Side-chain changes in a nanobody directed at a carboxymuconolactone decarboxylase-like protein

The target is a carboxymuconolactone decarboxylase-like domain-containing protein from Pseudomonadota: MEDLDHYEAIPEFNRLRNEVLWGDVWKQTELSLRDRSLVTCAILGALGKTSELEYHMGLGIENGLTPDELRGLVVQLAIYSGWPNGVAAAKAGLAIFKADSQKSE

The starting binder is a nanobody (VHH): QVQLVETGGGLVQPGGSLRLSCAASGFNIAITFMGWARQVPGKGLEWVSRITLSGSTDYQDSVKGRFTISRDNAKSTVYLQMNSLKPEDTAVYYCAKVIYDDPYDIDLWGQGTQVTVSS

Modelled complex:
Amino acid sequence: MEDLDHYEAIPEFNRLRNEVLWGDVWKQTELSLRDRSLVTCAILGALGKTSELEYHMGLGIENGLTPDELRGLVVQLAIYSGWPNGVAAAKAGLAIFKADSQKSE
Amino acid sequence: QVQLVETGGGLVQPGGSLRLSCAASGFNIAITFMGWARQVPGKGLEWVSRITLSGSTDYQDSVKGRFTISRDNAKSTVYLQMNSLKPEDTAVYYCAKVIYDDPYDIDLWGQGTQVTVSS
Repeated sequence: MEDLDHYEAIPEFNRLRNEVLWGDVWKQTELSLRDRSLVTCAILGALGKTSELEYHMGLGIENGLTPDELRGLVVQLAIYSGWPNGVAAAKAGLAIFKADSQKSE
Repeated sequence: QVQLVETGGGLVQPGGSLRLSCAASGFNIAITFMGWARQVPGKGLEWVSRITLSGSTDYQDSVKGRFTISRDNAKSTVYLQMNSLKPEDTAVYYCAKVIYDDPYDIDLWGQGTQVTVSS
């Protein structure tokens, strides 16, 4: 019982995660993987889901977003969803932004 | 070629220490969540530790305070410092590329390194 994680505790939630979220929606082609990542990051940032945003910013880079595009996302979030959401998003991406700044040296 | 290679396992007495290393190639560890899991003899796979891009860490209760995960992004390497080792820590330890919402949802893992804690 104490070893049961949230997906094991709710089997249908786990099935939908595996079969629908990752197995279907993320494989659909109306949005490229890059664009789907950008939309996902925007939603997470606007909802204040900072841990999830950190993960999805990293995935976004893997899917073809650039650090500059993620900087632009932070600015957009600050304007349209509120300054505190922008600050949280900046912090979520900070490891990426620091690494990118070091490349220019 | 995406690859994870664990090293640093061995035989150690109870109370001893080991440092495991995980060399990553073919992907950028700086933008991924990384972790350690272990295969305990006679039991299933257990997650051990996880580290985020920002350096936030999380640990299974049985190792908290004794084990420390870290990363060196410049060397593409993840570490697990294991102190105050107990016989119950005997396992094959795996480095893993993990997804944030499930420590058992492993995208990629290595071959493993054996840690044996015995007198």

The site is mostly helical and rich in acidic residues. In CDR1, binder I31 lies against target I61, and binder F33 against target E54 and Y55. In CDR2, binder T52, L53 and S54 hydrogen-bond to target E54. In CDR3, binder K97 pairs with target E62, binder I99 and Y100 meet target Y55, and binder D101, D102 and D105 face the patch formed by target D5, H6, Y7 and R17.

Residues are numbered sequentially along each chain, not by an antibody scheme. Every structure and every effect on binding described here is computed rather than measured.

Design 1 applies F33→W + Y104→L to the starting nanobody, and predicted affinity stays about the same. The tryptophan keeps the contact with target Y55 but gives up target E54, and binder L53 loses target I96. Binder Y104 only grazes target D5, and the leucine replacing it finds no lasting partner. A larger aromatic ring seems tolerable at position 33, but neither change is kept.

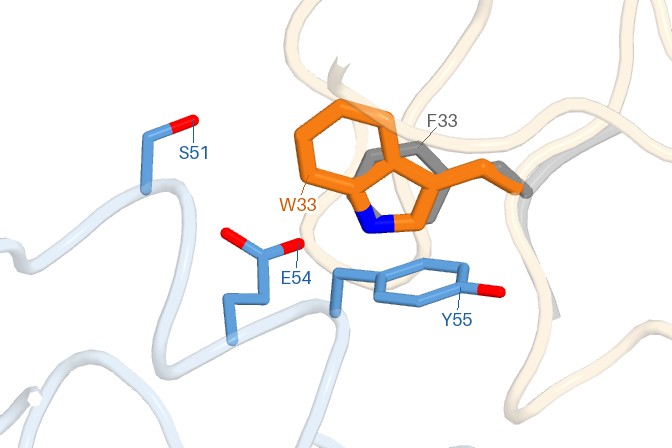
F33→W beside target S51, E54 and Y55, with the old side chain in gray, the new one in orange and target residues in blue. The close-ups each come from a single predicted structure, whose polar contacts are dashed; the text follows the consensus of the predictions, so the two can differ.

Design 2 makes F33→L alone. Predicted affinity falls steeply. The complex cannot be modelled reliably, so the leucine's contacts are unknown. Since leucine is still hydrophobic, the likely loss is the broad, flat ring that phenylalanine lays against target E54 and Y55. The starting nanobody remains the best design so far.

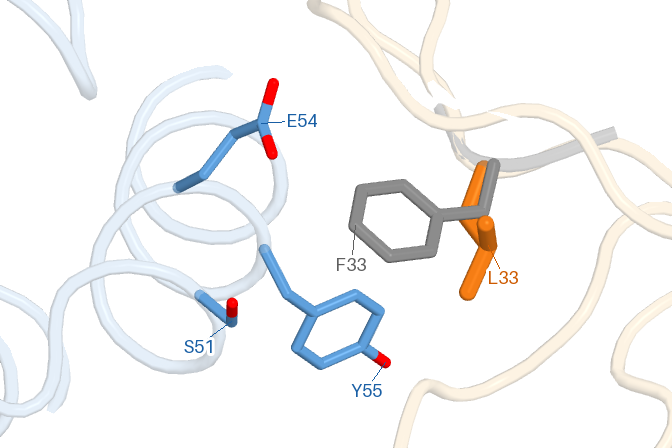
F33→L with target S51, E54 and Y55.

In design 3, I31→V + D102→S, the predicted effect is positive. The smaller valine still meets target I61 and also fits against target G58, where the absence of a side chain allows a close approach. At binder position 102, the aspartate sits near another negative charge, target D5; serine replaces that likely repulsion with a hydrogen bond and keeps the contact with target Y7. Either change could account for the gain, and both are carried forward.

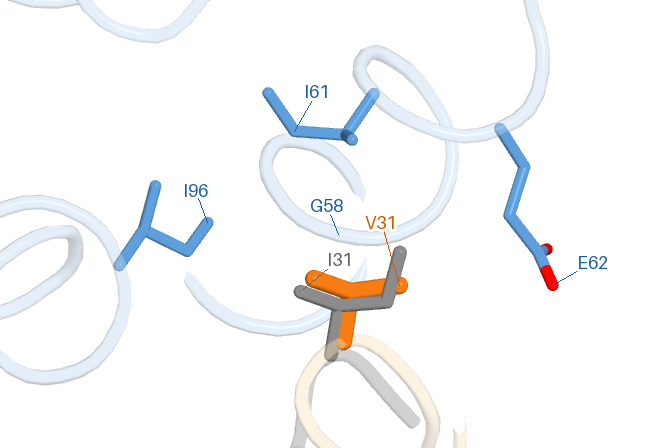
I31→V among target G58, I61, E62 and I96.

Design 4 adds V31→I + L53→P, and predicted affinity falls. The restored isoleucine touches target I61 and I96 but no longer G58. Proline has no amide hydrogen to donate, and the backbone hydrogen bond from binder position 53 to target E54 disappears, along with that position's contact with target I96. Binder D105 also stops resting against target R17. The missing hydrogen bond is a plausible cause, though the reversal at position 31 may contribute. Both changes are dropped.

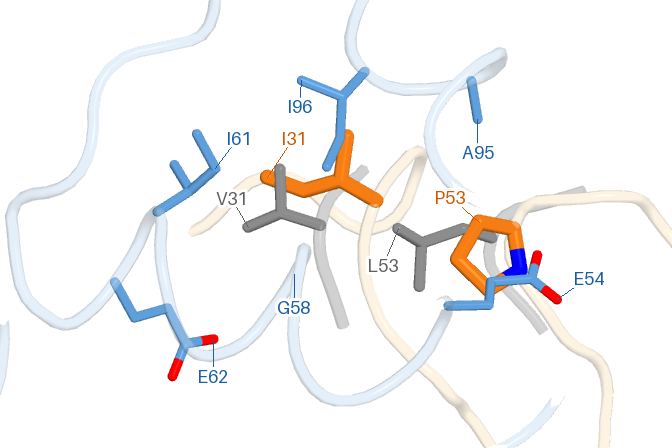
V31→I + L53→P near target E54, G58, I61 and I96.

With D105→G, design 5 is about level with the best design so far in predicted affinity. Glycine gives up the salt bridge to target R17 and hardly reaches that residue, while binder Q60 gains a contact with target D3. The bridge may be worth little, as exposed ion pairs often are, or the new contact may offset its loss. The aspartate stays.

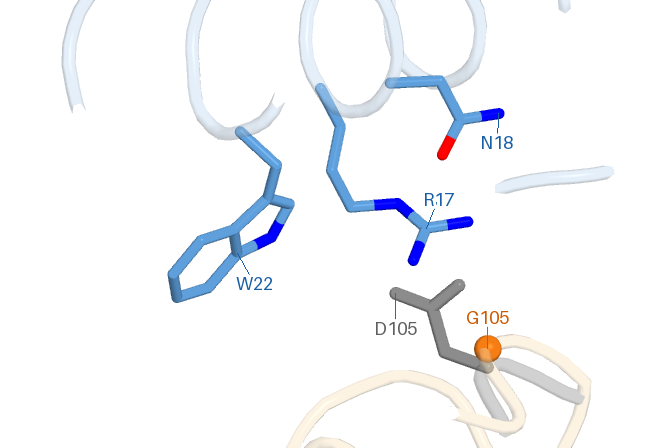
D105→G with target R17, N18 and W22.

Design 6 combines F33→N + Y100→F, with a strongly negative predicted effect, and is set aside. No dependable model of this complex emerges. The changes remove the ring that covers target E54 and Y55 and the hydroxyl of the tyrosine that lies against target E52 and Y55. Design 2 makes the lost ring the likelier cause, but the hydroxyl's share cannot be separated out.

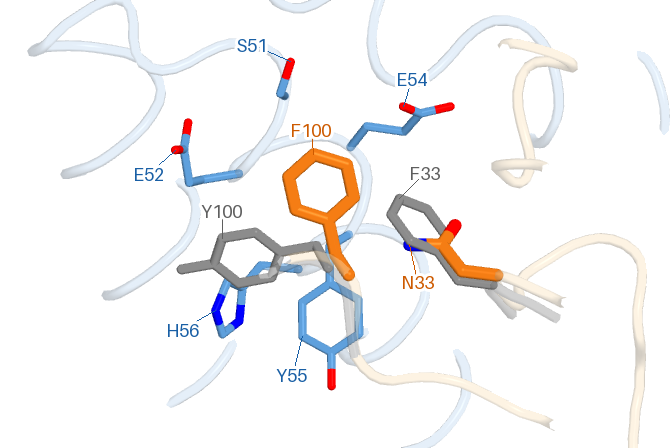
F33→N + Y100→F beside target S51, E52, E54, Y55 and H56.

Design 7 tries F33→W + Y100→N, and predicted affinity falls sharply. Both new residues touch target Y55, and the asparagine adds a backbone hydrogen bond to it, but the old side chains' contacts with target E54 and E52 are gone. Binder D101 also loses its hold on target H6 and Y7, although binder T52 gains a hydrogen bond to target E54. Because tryptophan is tolerated in design 1, suspicion rests on the loss of binder Y100, whose ring may help position the neighboring stretch of CDR3. Neither change is retained.

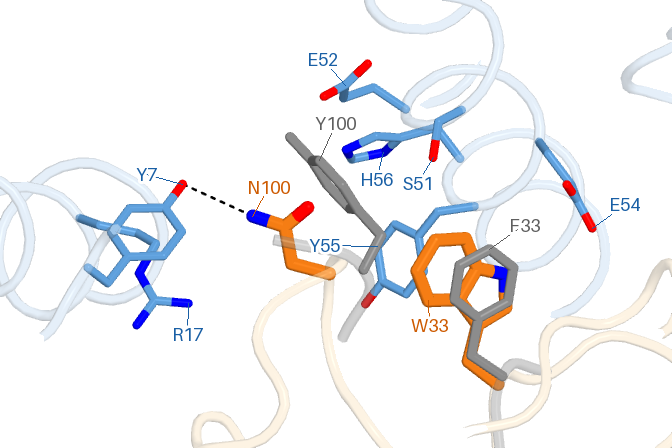
F33→W + Y100→N with target Y7, R17, E52, E54 and Y55.

For design 8, L53→K + Y104→R, the predicted effect is large and negative, and the pair is rejected. The binder's placement is too uncertain to assign new contacts. In the best design so far, binder L53 rests against target E54 and I96, and binder Y104 against target D5. Positive charges might seem suited to these acidic neighbors, but a charged group is costly to strip of water and may not replace the packing it displaces. Either change could be responsible.

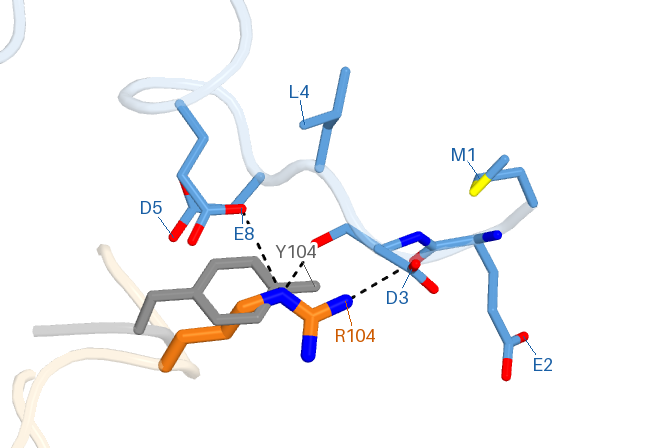
Y104→R near target M1, E2, D3, L4, D5 and E8.

Design 9, S102→A, leaves predicted affinity essentially unchanged. Alanine still touches target Y7 but cannot make serine's hydrogen bond to target D5. That bond therefore looks dispensable, and any benefit from this position in design 3 probably comes from removing the negative charge. Serine is kept.

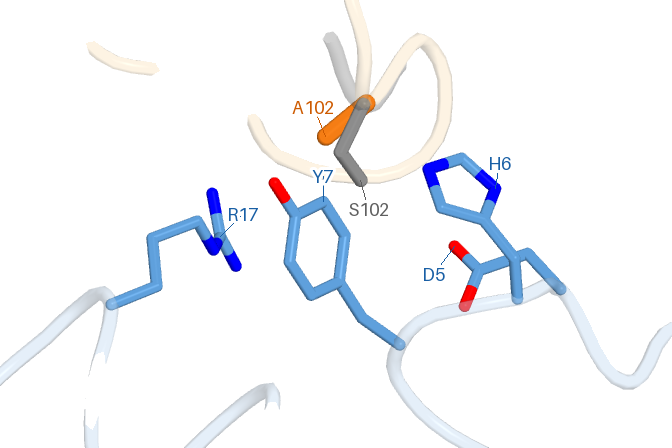
S102→A beside target D5, H6, Y7 and R17.

Design 10 pairs V31→I + F33→N. Predicted affinity falls far below that of the best design so far, and both changes are discarded. There is no trustworthy structure to show what replaces the valine's contacts with target G58 and I61 or the phenylalanine's with target E54 and Y55. The starting nanobody forms a defined interface with I31, so the absence of an aromatic ring at binder position 33 is again the stronger explanation.

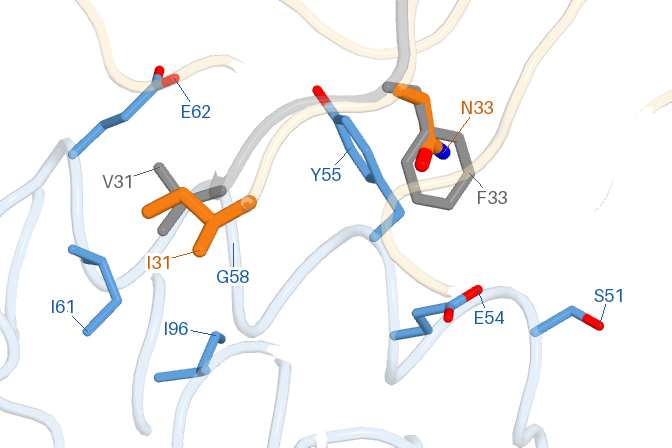
V31→I + F33→N with target E54, Y55, G58 and I61.

In design 11 the changes are K97→H + D105→W, and the predicted effect is negative. The salt bridges from binder K97 to target E62 and from binder D105 to target R17 vanish, and neither new side chain settles against the target. Binder Q60 again picks up target D3. Since design 5 loses the R17 bridge without evident cost, the lysine may matter more, although the bulk of tryptophan could also be at fault. The original residues stay.

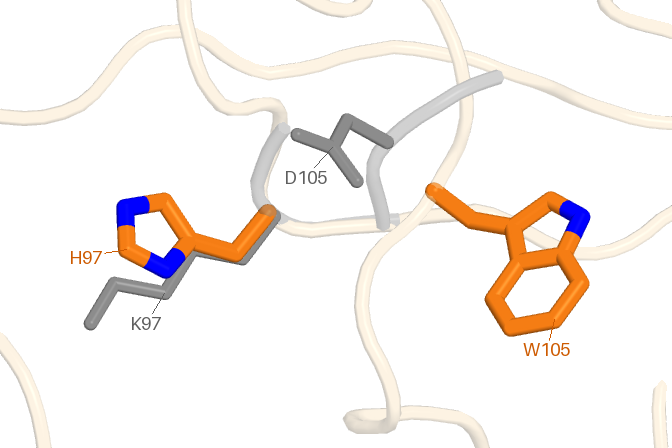
K97→H + D105→W, with the old binder superimposed on the new pose and no target residue near enough to draw.

Design 12 makes the single change L53→I, and predicted affinity rises. Isoleucine preserves both the backbone hydrogen bond and the packing with target E54, while the contact with target I96 lapses. The contacts alone do not explain the gain; branching nearer the backbone may steady CDR2. This becomes the best design so far.

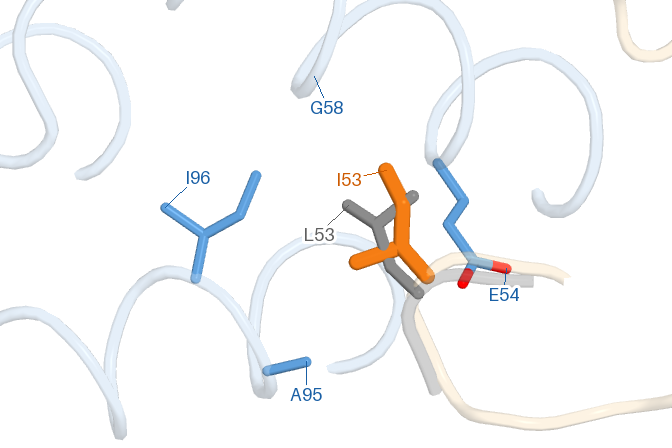
L53→I among target E54, G58, A95 and I96.

Design 13 introduces I99→G, with a positive predicted effect. Where isoleucine lies against target Y55, glycine scarcely reaches it. Binder D101 also loses its salt bridge to target R17, binder D105 its packing against that arginine, and binder Y104 its contact with target D5. These losses offer no reason for an improvement, though glycine's flexibility might let CDR3 adopt a less strained shape. The change is carried forward.

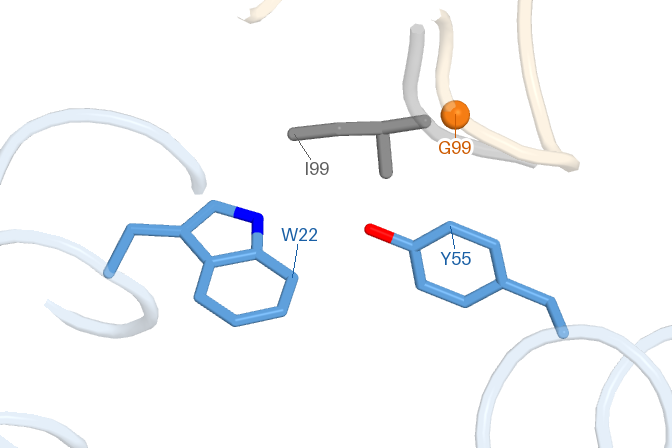
I99→G with target W22 and Y55.

When design 14 applies F27→K, predicted affinity falls. The phenylalanine only brushes target E62, whereas the lysine forms a salt bridge with it, so the contacts would suggest the opposite result. An aromatic residue here often packs into the nanobody itself and supports CDR1, and losing that support may cost more than the ion pair returns. Phenylalanine is retained.

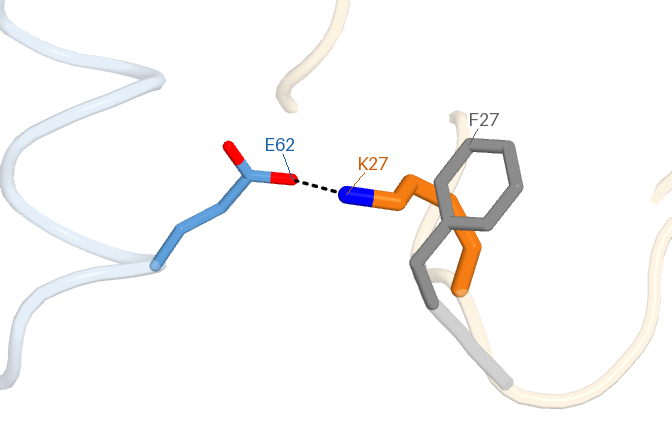
F27→K beside target E62.

Design 15 carries V31→T + Y100→K, and the predicted effect is strongly negative. Threonine, similar to valine in shape but polar, keeps target I61 and loses G58. The lysine leaves the tyrosine's place against target E52 and Y55 and lies against target W22, while binder S102 no longer packs against target Y7. The result agrees with design 7 in suggesting a need for the ring at position 100, though threonine may add to the loss. Neither change is adopted.

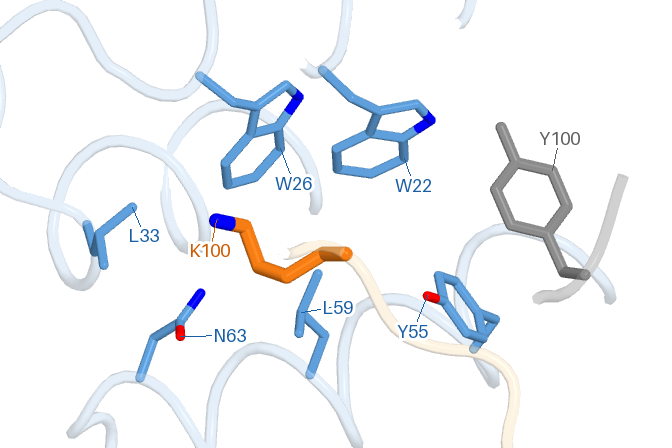
Y100→K with target W22, W26, L33, Y55, L59 and N63, the old binder superimposed on the new pose.

Design 16 tests D101→H, and predicted affinity falls. Histidine keeps the backbone hydrogen bond to target H6 and both the hydrogen bond and the packing with target Y7. It even adds a hydrogen bond to target E52, and binder Y100 gains target S51. The contacts leave the decline unexplained, although the smaller, negative aspartate may be better suited to the neighborhood of target R17. The change is not kept.

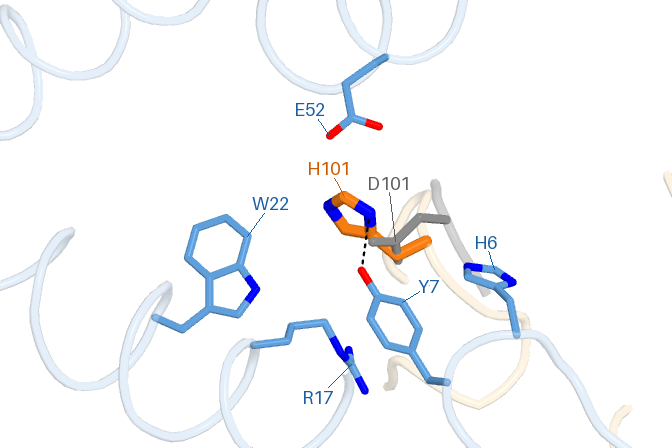
D101→H near target H6, Y7, R17, W22 and E52.

The best design overall is design 13, which differs from the start by I31→V + L53→I + I99→G + D102→S. Its predicted affinity is far higher than that of the starting nanobody, and its interface is modelled with moderate confidence.

Its sequence is: QVQLVETGGGLVQPGGSLRLSCAASGFNIAVTFMGWARQVPGKGLEWVSRITISGSTDYQDSVKGRFTISRDNAKSTVYLQMNSLKPEDTAVYYCAKVGYDSPYDIDLWGQGTQVTVSS

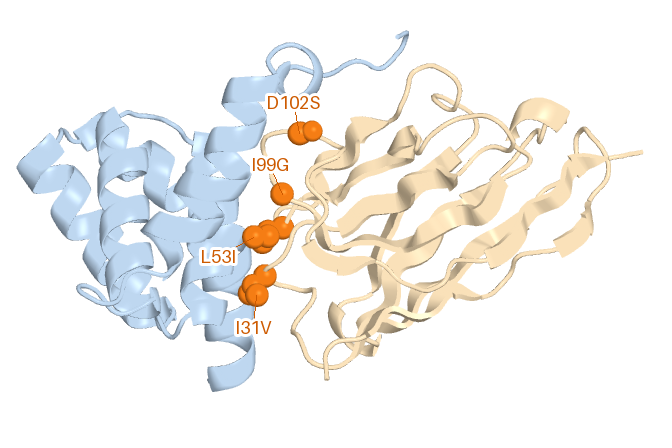
The whole final complex, with the target in pale blue, the binder in pale orange and the side chains that differ from the start as orange spheres.

Against this target, the predictions favor aromatic rings at binder positions 33 and 100, covering target Y55 and the nearby E54 and E52. They favor a CDR2 that hydrogen-bonds to target E54 through binder I53 and S54, an aspartate at binder position 101 against target H6 and Y7, and probably a lysine at 97 opposite target E62. Glycine is preferred to isoleucine at binder position 99. A compact valine at 31, against target G58 and I61, is favored in combination with a small, uncharged residue at 102 beside target D5.

The predictions argue against nonaromatic residues at binder positions 33 and 100, histidine at 101 and lysine at 27, and, less certainly, against proline or lysine at 53 and a negative charge at 102. Although the site is acidic, every design that introduces a lysine or arginine loses predicted affinity, so preserving the aromatic packing appears more useful here than adding positive charge.